# A helical minibinder against a *Sulfolobus islandicus* ATPase

## The site and the starting binder

A single aspartate sits among arginines and lysines on the part of this target that the binder covers, and a strip of hydrophobic residues runs alongside them. A binder therefore meets three surfaces at once: a largely positive rim, one isolated negative charge, and a greasy centre. The target is an ATPase from *Sulfolobus islandicus*, and the sequence used may be only one domain of it. No binding was measured for anything described here; structures and effects alike were computed.

Target sequence: MSYYGNLRSLGYTHHRAQDEVTKIARTIILSEFSSLSEIQQVIIKALSIMKQSRWRDLKKVSEGFLRRDIKDWTFNHALKQLINERIILKENEKYSLIDPLYSIVQ

Starting binder sequence: MLSEEQKEEVRAGLRELMRVADPDLRRILEELLRQVDDGTIDEESPRRAMRQVLEYEDANPDDDGSDVAREVLALLAFIIRLLSSS

The two are predicted to dock like this:
């Protein structure tokens, strides 16, 4: 999601407008990330590294980040929430980040 | 940077998985072990290894992949966390 169009109408140079929009988007993404649960956060980190992942790999990487097992229903709940928030998507049995700006949280 | 205690924990995990890994997975683990021993391991090392394991799984298309490959992924995630802390 982009805030880009509003800054262009103010007469700023195109380069400065893009830079300001990027800073605003980063701040919004980091604020949203900090409000997520610990499990949701490691899922996003895992996908920022793996790009795409099947359920079993994603769960094992997430467990590796936490250094503990995650119950399946707990993990599935976290995935469902991230899909509902449009942070991740599931396509062809693989999960990935929708917004590439979330890769900054690695 | 890994402490000496963390290095020993990582070495032990890598060696354990190398004993049961096929040659392709073992090569990935051996390179990481070399980097731990040489002190050249950095944050990109386990990330690159993780992508290599995913490529290995794609080249060996049993639907579940091997349990060893998934345990390697878990160890790599742990190493990423260690290298990212303080």
């Amino acid at each position: 999601m982009s805030y880009y169009g509003n800054l262009r109408s103010l007469g700023y140079t195109h380069h400065r407008a893009q830079d300001e929009v990027t800073k605003i988007a980063r701040t919004i993404i980091l604020s949203e990330f900090s409000s997520l649960s610990e499990i949701q956060q490691v899922i996003i980190k895992a996908l920022s590294i793996m790009k795409q992942s099947r359920w079993r790999d994603l769960k094992k990487v997430s467990e590796g980040f936490l250094r503990r097992d995650i119950k399946d229903w707990t993990f599935n709940h976290a995935l469902k929430q991230l899909i509902n928030e449009r942070i991740i998507l599931k396509e062809n049995e693989k999960y990935s980040l929708i917004d590439p700006l979330y890769s900054i949280v690695q | 940077m890994l402490s000496e205690e963390q290095k020993e924990e990582v070495r032990a995990g890598l060696r354990e998985l190398m004993r049961v890994a096929d040659p392709d997975l073992r090569r990935i683990l051996e390179e990481l072990l070399r980097q731990v021993d040489d002190g050249t391991i950095d944050e990109e090392s386990p990330r690159r290894a993780m992508r290599q394991v995913l490529e290995y799984e794609d080249a060996n298309p049993d639907d579940d992949g091997s349990d060893v490959a998934r345990e390697v992924l878990a160890l790599l995630a742990f190493i990423i966390r260690l290298l990212s802390s303080s």

The aspartate is the target's Asp57. Around it lie the target's Arg56, Lys60 and Arg67, while Ile49, Met50, Val61 and Phe65 form the hydrophobic strip. The starting binder, an 86-residue minibinder, was modelled as covering this site with its helices 1, 3 and 4. It served as the first baseline.

## Helix 4 over Val61, Phe65 and Arg67

The first variant carried three substitutions: Arg15 to Lys in helix 1, Glu55 to Ala in helix 3, and Phe78 to Tyr in helix 4. Predicted affinity for this variant went up, and it became the new baseline. Residues 15 and 55 had no steady contact with the target before or after. Residue 78 packed on the target's Arg67 in both forms. Tyrosine keeps the aromatic ring and adds a polar hydroxyl, which may suit a charged neighbour, but the contacts do not show which substitution was responsible.

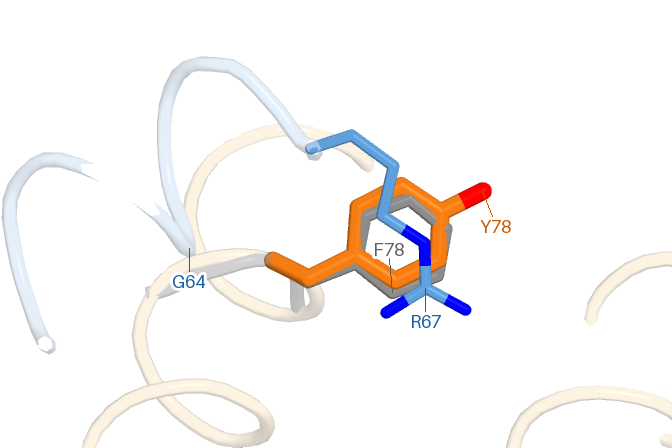
Close-up of Phe78 to Tyr, old side chain gray and new one orange, with the target's Gly64 and Arg67 in blue. Here and below, any dashes link polar atoms that lie close in one sampled model; the text follows the consensus of the predictions, so the two can differ.

The next variant changed helix 4 alone, with Glu71 to Asp, Ala77 to His and Ile80 to Val. There was reason to expect that this set made binding to the target far weaker, so the baseline stood. In the baseline, Glu71 formed a salt bridge with the target's Lys60, Ala77 lay against Val61, Gly64 and Phe65, and Ile80 packed on Ile49 and Phe65. The model gave no reliable placement for the variant. The larger, polar histidine probably fitted poorly where a small alanine had been, though the shortened acid and the trimmed isoleucine may have contributed.

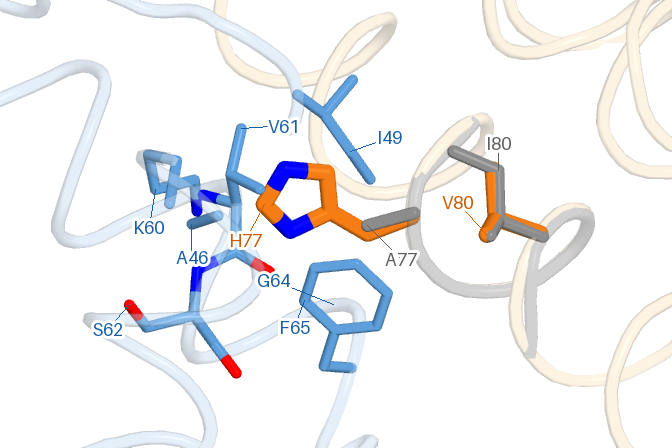
Close-up of Ala77 to His and Ile80 to Val, the variant laid onto the earlier design's pose, with the target's Ala46, Ile49, Lys60, Val61, Ser62, Gly64 and Phe65.

## Helix 1 and the charge of Arg67

Glu9 to Arg, Arg70 to Lys and Tyr78 to Phe came together in the following variant. Put simply, the three were predicted to make this binder stick to the target much less tightly, and none was kept. Glu9, in helix 1, had paired with the target's Arg67; Arg70, in helix 4, had packed on Arg56 and Lys60 despite the like charge of Arg56. No dependable pose emerged. Arginine at position 9 would set positive against positive at Arg67, a likely part of the loss.

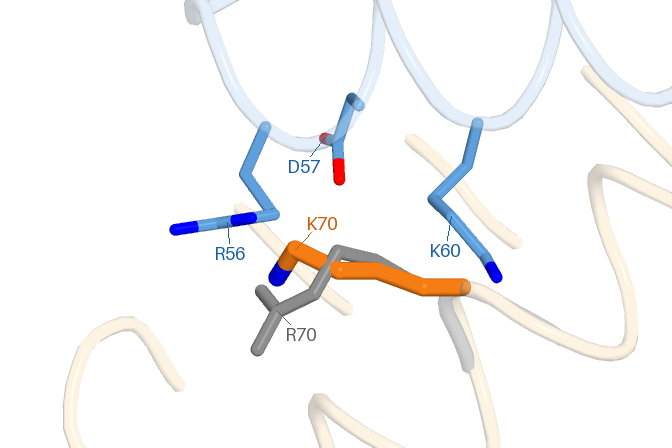
Close-up of Arg70 to Lys, the variant laid onto the earlier design's pose, with the target's Arg56, Asp57 and Lys60.

Another variant combined Glu9 to Gln with two helix 3 substitutions, Arg47 to Lys and Met50 to Gln. According to the prediction, the combination made the binder far worse at holding the target, and the baseline was unchanged. Arg47 had packed on the target's Ile49, and the binder's Met50 on the target's Met50 and Val61. The variant's placement was too uncertain to read new contacts from. Glutamine has no charge to offer Arg67 and is more polar than methionine against a hydrophobic patch, so either change could have hurt.

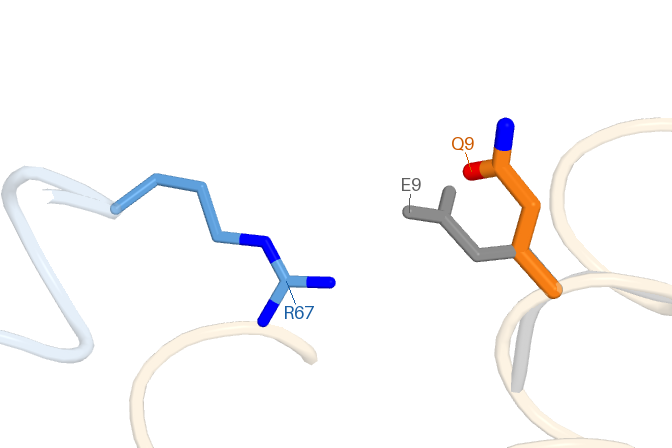
Close-up of Glu9 to Gln, the variant laid onto the earlier design's pose, with the target's Arg67.

## Helix 3 against the target's Met50

Leu54 to Arg was paired with Tyr78 to Gly. When introduced into this binder, the pair was predicted to impair binding to the target severely, and it was dropped. Leu54 had packed on the target's Met50, and Tyr78 on Arg67. The model could not place the variant with confidence. A charged side chain is a poor partner for methionine, and glycine leaves nothing to cover Arg67; the two effects cannot be separated.

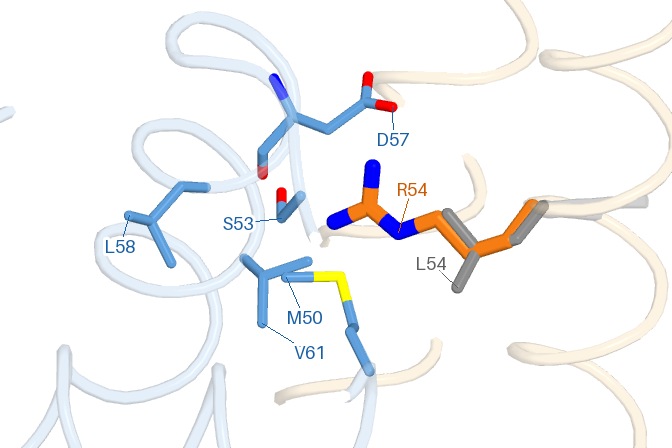
Close-up of Leu54 to Arg, the variant laid onto the earlier design's pose, with the target's Met50, Ser53, Asp57, Leu58 and Val61.

The same two positions changed again, as Leu54 to Lys and Tyr78 to Ala, along with Arg81 to Gly at the end of helix 4. Predicted affinity for this variant went down sharply, leaving the baseline in place. Here a pose was obtained, but a shifted one. Lys54 made only slight contact with the target's Met50 and Gln52, and Ala78 little more with Gly64 and Arg67. Gly81 had no steady contact, whereas Arg81 had packed on Phe65 and hydrogen-bonded to the backbone of Phe65 and Leu66. Glu9's salt bridge with Arg67 and Ile80's packing on Ile49 were also lost. Removing two large side chains probably loosened the fit.

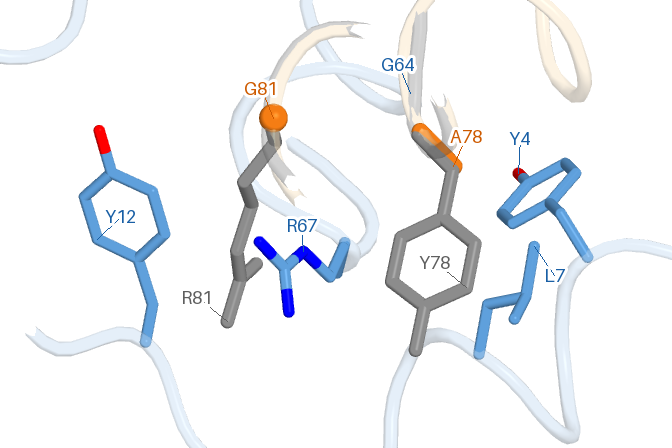
Close-up of Tyr78 to Ala and Arg81 to Gly, the old binder laid onto the new pose, with the target's Tyr4, Leu7, Tyr12, Gly64 and Arg67.

A further variant joined Leu54 to Val with Ala77 to Gln. There was reason to expect that these substitutions made binding to the target much weaker, and neither was carried forward. The baseline contacts at stake were Leu54 on the target's Met50 and Ala77 on Val61, Gly64 and Phe65. Once more no trustworthy pose resulted. Valine remains hydrophobic but is shorter, while glutamine is both larger and more polar than alanine; the latter seems the greater disturbance, though this was not isolated.

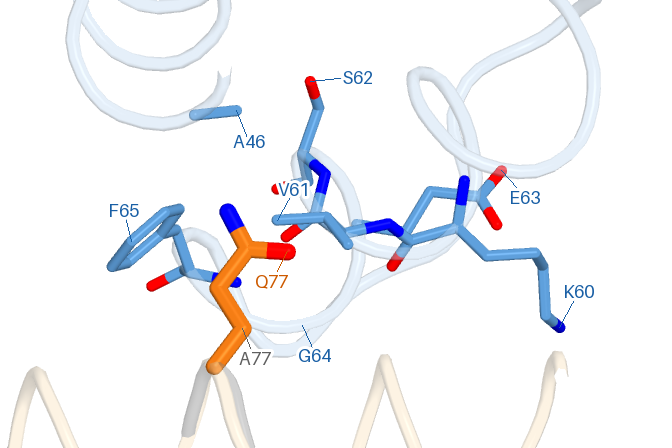
Close-up of Ala77 to Gln, the variant laid onto the earlier design's pose, with the target's Ala46, Lys60, Val61, Ser62, Glu63, Gly64 and Phe65.

## The neighbourhood of Asp57

Arg47 to Ile, Glu57 to Arg and Ala77 to Leu made up the next variant. Put simply, this set was predicted to make the binder stick to the target far less tightly, and the baseline remained. Glu57, in helix 3, had sat close to the target's Asp57, negative beside negative. Arginine there would in principle be attracted to Asp57, yet the model found no convincing placement. Leucine's extra bulk at position 77 may have outweighed any such gain.

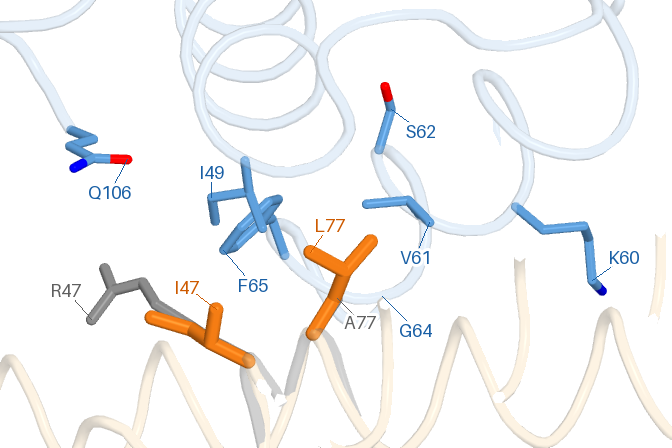
Close-up of Ala77 to Leu and Arg47 to Ile, the variant laid onto the earlier design's pose, with the target's Ile49, Lys60, Val61, Ser62, Gly64, Phe65 and Gln106.

Position 57 changed once more, this time as Glu57 to Ala, together with Ile80 to Leu. According to the prediction, the pair made the binder far worse at holding the target, and it was not adopted. Alanine removes the like charge beside Asp57, and leucine is as hydrophobic as the isoleucine that packed on the target's Ile49 and Phe65. With no reliable pose, the contacts do not explain the loss; leucine's different shape is one possibility.

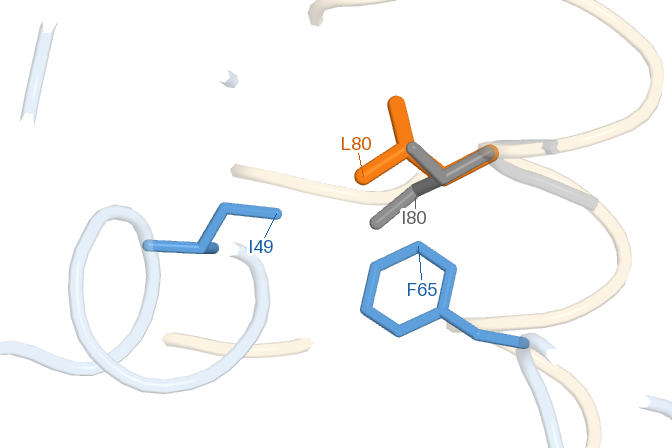
Close-up of Ile80 to Leu, the variant laid onto the earlier design's pose, with the target's Ile49 and Phe65.

The following variant carried Gly13 to Glu in helix 1 and Glu57 to Asn in helix 3. When introduced into this binder, the two were predicted to improve binding to the target, and together they entered a new baseline. Gly13 had made no steady contact; Glu13 formed a salt bridge with the target's Arg67, joining Glu9 there. Asn57 hydrogen-bonded to the target's Asp57, where Glu57 had only brought a like charge. Leu54 also came to pack on Asp57, and the binder's Asp58 formed a salt bridge with the target's Lys94. Better-matched charges are the likely reason, with the credit shared.

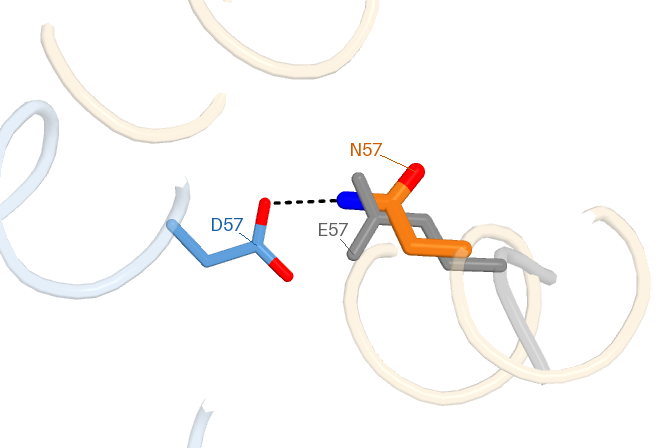
Close-up of Glu57 to Asn with the target's Asp57.

## Helix 4 between Lys60 and Arg67

Asp63 to Gly, in a loop, came with Leu73 to Trp and Tyr78 to Asp in helix 4. Predicted affinity for this variant fell steeply, so the baseline held. Asp63 had only grazed the target's Arg56, and Gly63 had no steady contact. Leu73 had packed on Asp57 and Val61; Trp73 packed on Lys60 and Val61. Asp78 did form a salt bridge with Arg67, but the pose shifted and the salt bridges from Glu9 and Glu13 to that same arginine disappeared. New contacts from Arg47 and the binder's Met50 did not compensate. The bulk of tryptophan may have pushed the helix out of place.

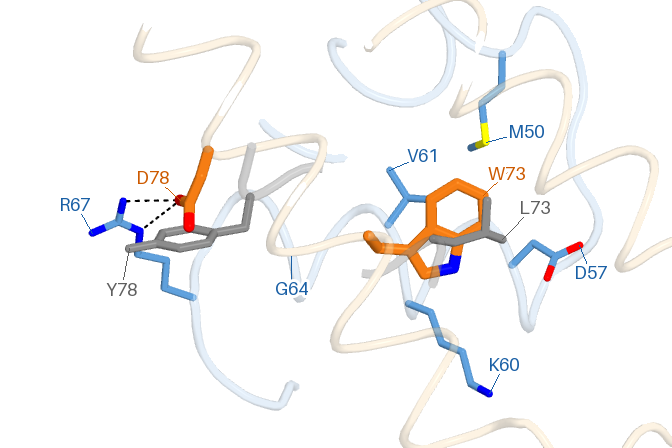
Close-up of Leu73 to Trp and Tyr78 to Asp, with the target's Met50, Asp57, Lys60, Val61, Gly64 and Arg67.

Next came Arg47 to Tyr and Ala74 to Leu. There was reason to expect that this pair made binding to the target far weaker, and it was set aside. Locally little changed: residue 47 still packed on the target's Ile49, and residue 74 on Lys60. The pose moved, however, and the salt bridges of Glu9 and Glu13 with Arg67 and of Glu71 with Lys60 were lost. Larger side chains at a close-packed surface could account for that.

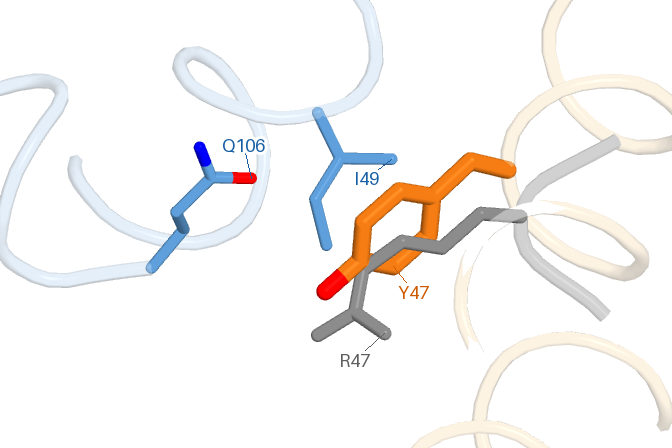
Close-up of Arg47 to Tyr with the target's Ile49 and Gln106.

Glu9 to Ile and Tyr78 to Met both altered residues facing Arg67. Put simply, they were predicted to make this binder stick to the target much less tightly, and the baseline did not change. The variant had no dependable pose. Isoleucine cannot replace the salt bridge of Glu9, and methionine lacks the aromatic ring of Tyr78, so both probably gave Arg67 a poorer partner.

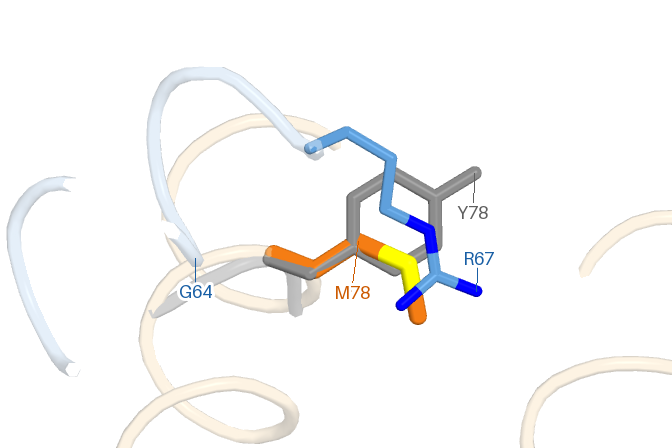
Close-up of Tyr78 to Met, the variant laid onto the earlier design's pose, with the target's Gly64 and Arg67.

## The ends of helix 4 and the centre of helix 3

Arg70 to Lys returned, now beside Arg81 to Ile. According to the prediction, the two made the binder far worse at holding the target, and neither was retained. In the baseline, Arg70 packed on the target's Arg56 and Lys60 and formed a salt bridge with Asp57; Lys70 kept the packing but not the salt bridge. Ile81 still packed on Phe65 but, having no polar group, lost Arg81's hydrogen bond to the Phe65 backbone. Ala74 no longer packed on Lys60. Fewer polar contacts plausibly explain the drop.

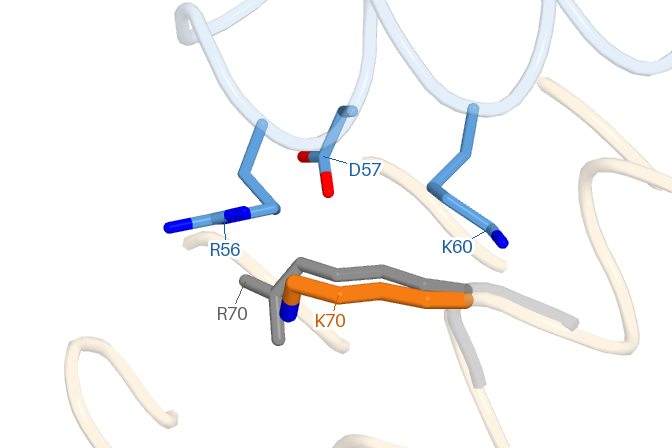
Close-up of Arg70 to Lys with the target's Arg56, Asp57 and Lys60.

Three helix 4 substitutions followed: Glu71 to Gln, Ala77 to Tyr and Tyr78 to Leu. When introduced into this binder, they were predicted to impair binding to the target badly, and the baseline was kept. No credible pose was found. Glutamine gives up the charge that paired with Lys60, and tyrosine is far larger than the alanine beside Val61, Gly64 and Phe65. Crowding at position 77 is a reasonable suspicion, not a demonstrated cause.

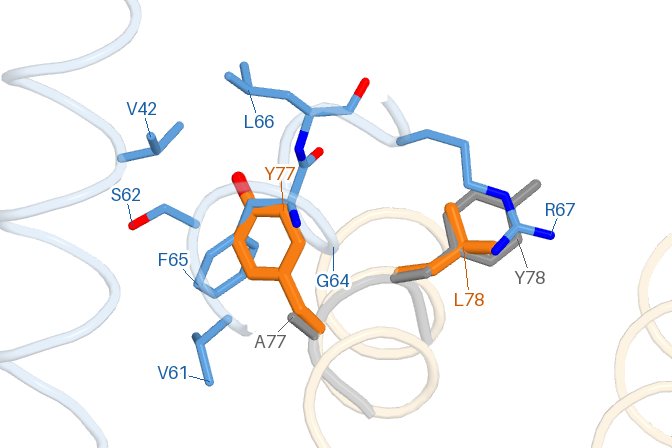
Close-up of Ala77 to Tyr and Tyr78 to Leu, the variant laid onto the earlier design's pose, with the target's Val42, Val61, Ser62, Gly64, Phe65, Leu66 and Arg67.

Glu13 to Tyr and Met50 to Ser were then combined. Predicted affinity for this variant went down markedly, and the baseline stayed as it was. The binder was modelled in a different pose, with Tyr13 on the target's Val21 and Ser50 on Pro100. The salt bridge from residue 13 to Arg67 was gone, as was the packing of the binder's Met50 on the target's Met50 and Val61. Losing both a charge and a hydrophobic anchor may have released the original pose.

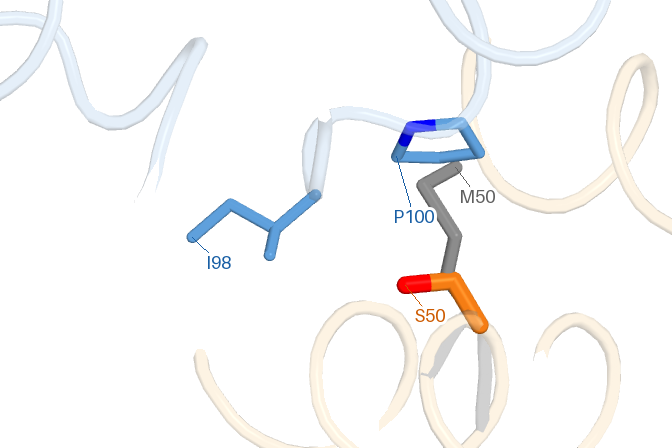
Close-up of Met50 to Ser, the old binder laid onto the new pose, with the target's Ile98 and Pro100.

## The complete interface

The best design overall was thus the baseline carrying Glu13, Lys15, Ala55, Asn57 and Tyr78. It was predicted to bind far better than the starting binder, and its modelled interface was confident.

Final binder sequence: MLSEEQKEEVRAELKELMRVADPDLRRILEELLRQVDDGTIDEESPRRAMRQVLAYNDANPDDDGSDVAREVLALLAYIIRLLSSS

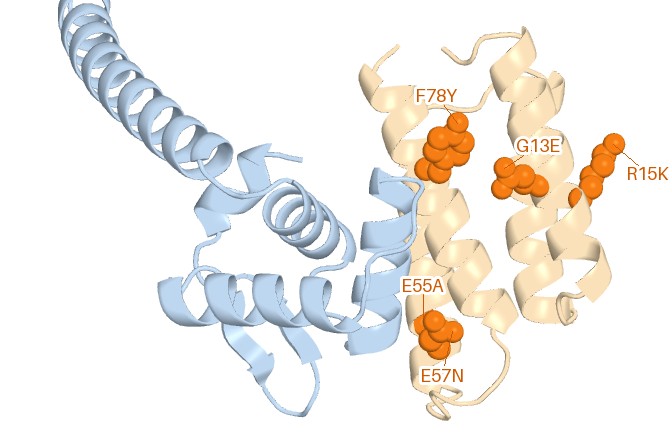
The whole final complex, target pale blue and binder pale orange, with the side chains that differ from the start as orange spheres.

## What this target wants from a binder

The predictions favored a hydrophobic core framed by matched charges. Toward the target's Arg67, they favored acids at binder positions 9 and 13 and an aromatic residue at 78; an acid at 78 came with the loss of the other two salt bridges. Glu71 suited Lys60, and neither a shorter acid nor an uncharged amide appeared in a successful variant. Near Asp57, Asn57 and Arg70 were the favored partners, and a glutamate at 57 is best avoided.

In the centre, the binder's Met50, Leu54, Leu73 and Ile80 called for hydrophobic side chains of about their present size, since polar, shorter or bulkier replacements all came in losing combinations. Position 77 appeared to need a small residue: histidine, glutamine, leucine and tyrosine all accompanied large predicted losses. Position 74 may be similar, on thinner evidence. Arginine remained the favored choice at 47 and 81. Because every variant combined substitutions, these are preferences for whole sets of contacts, not proven demands of single positions.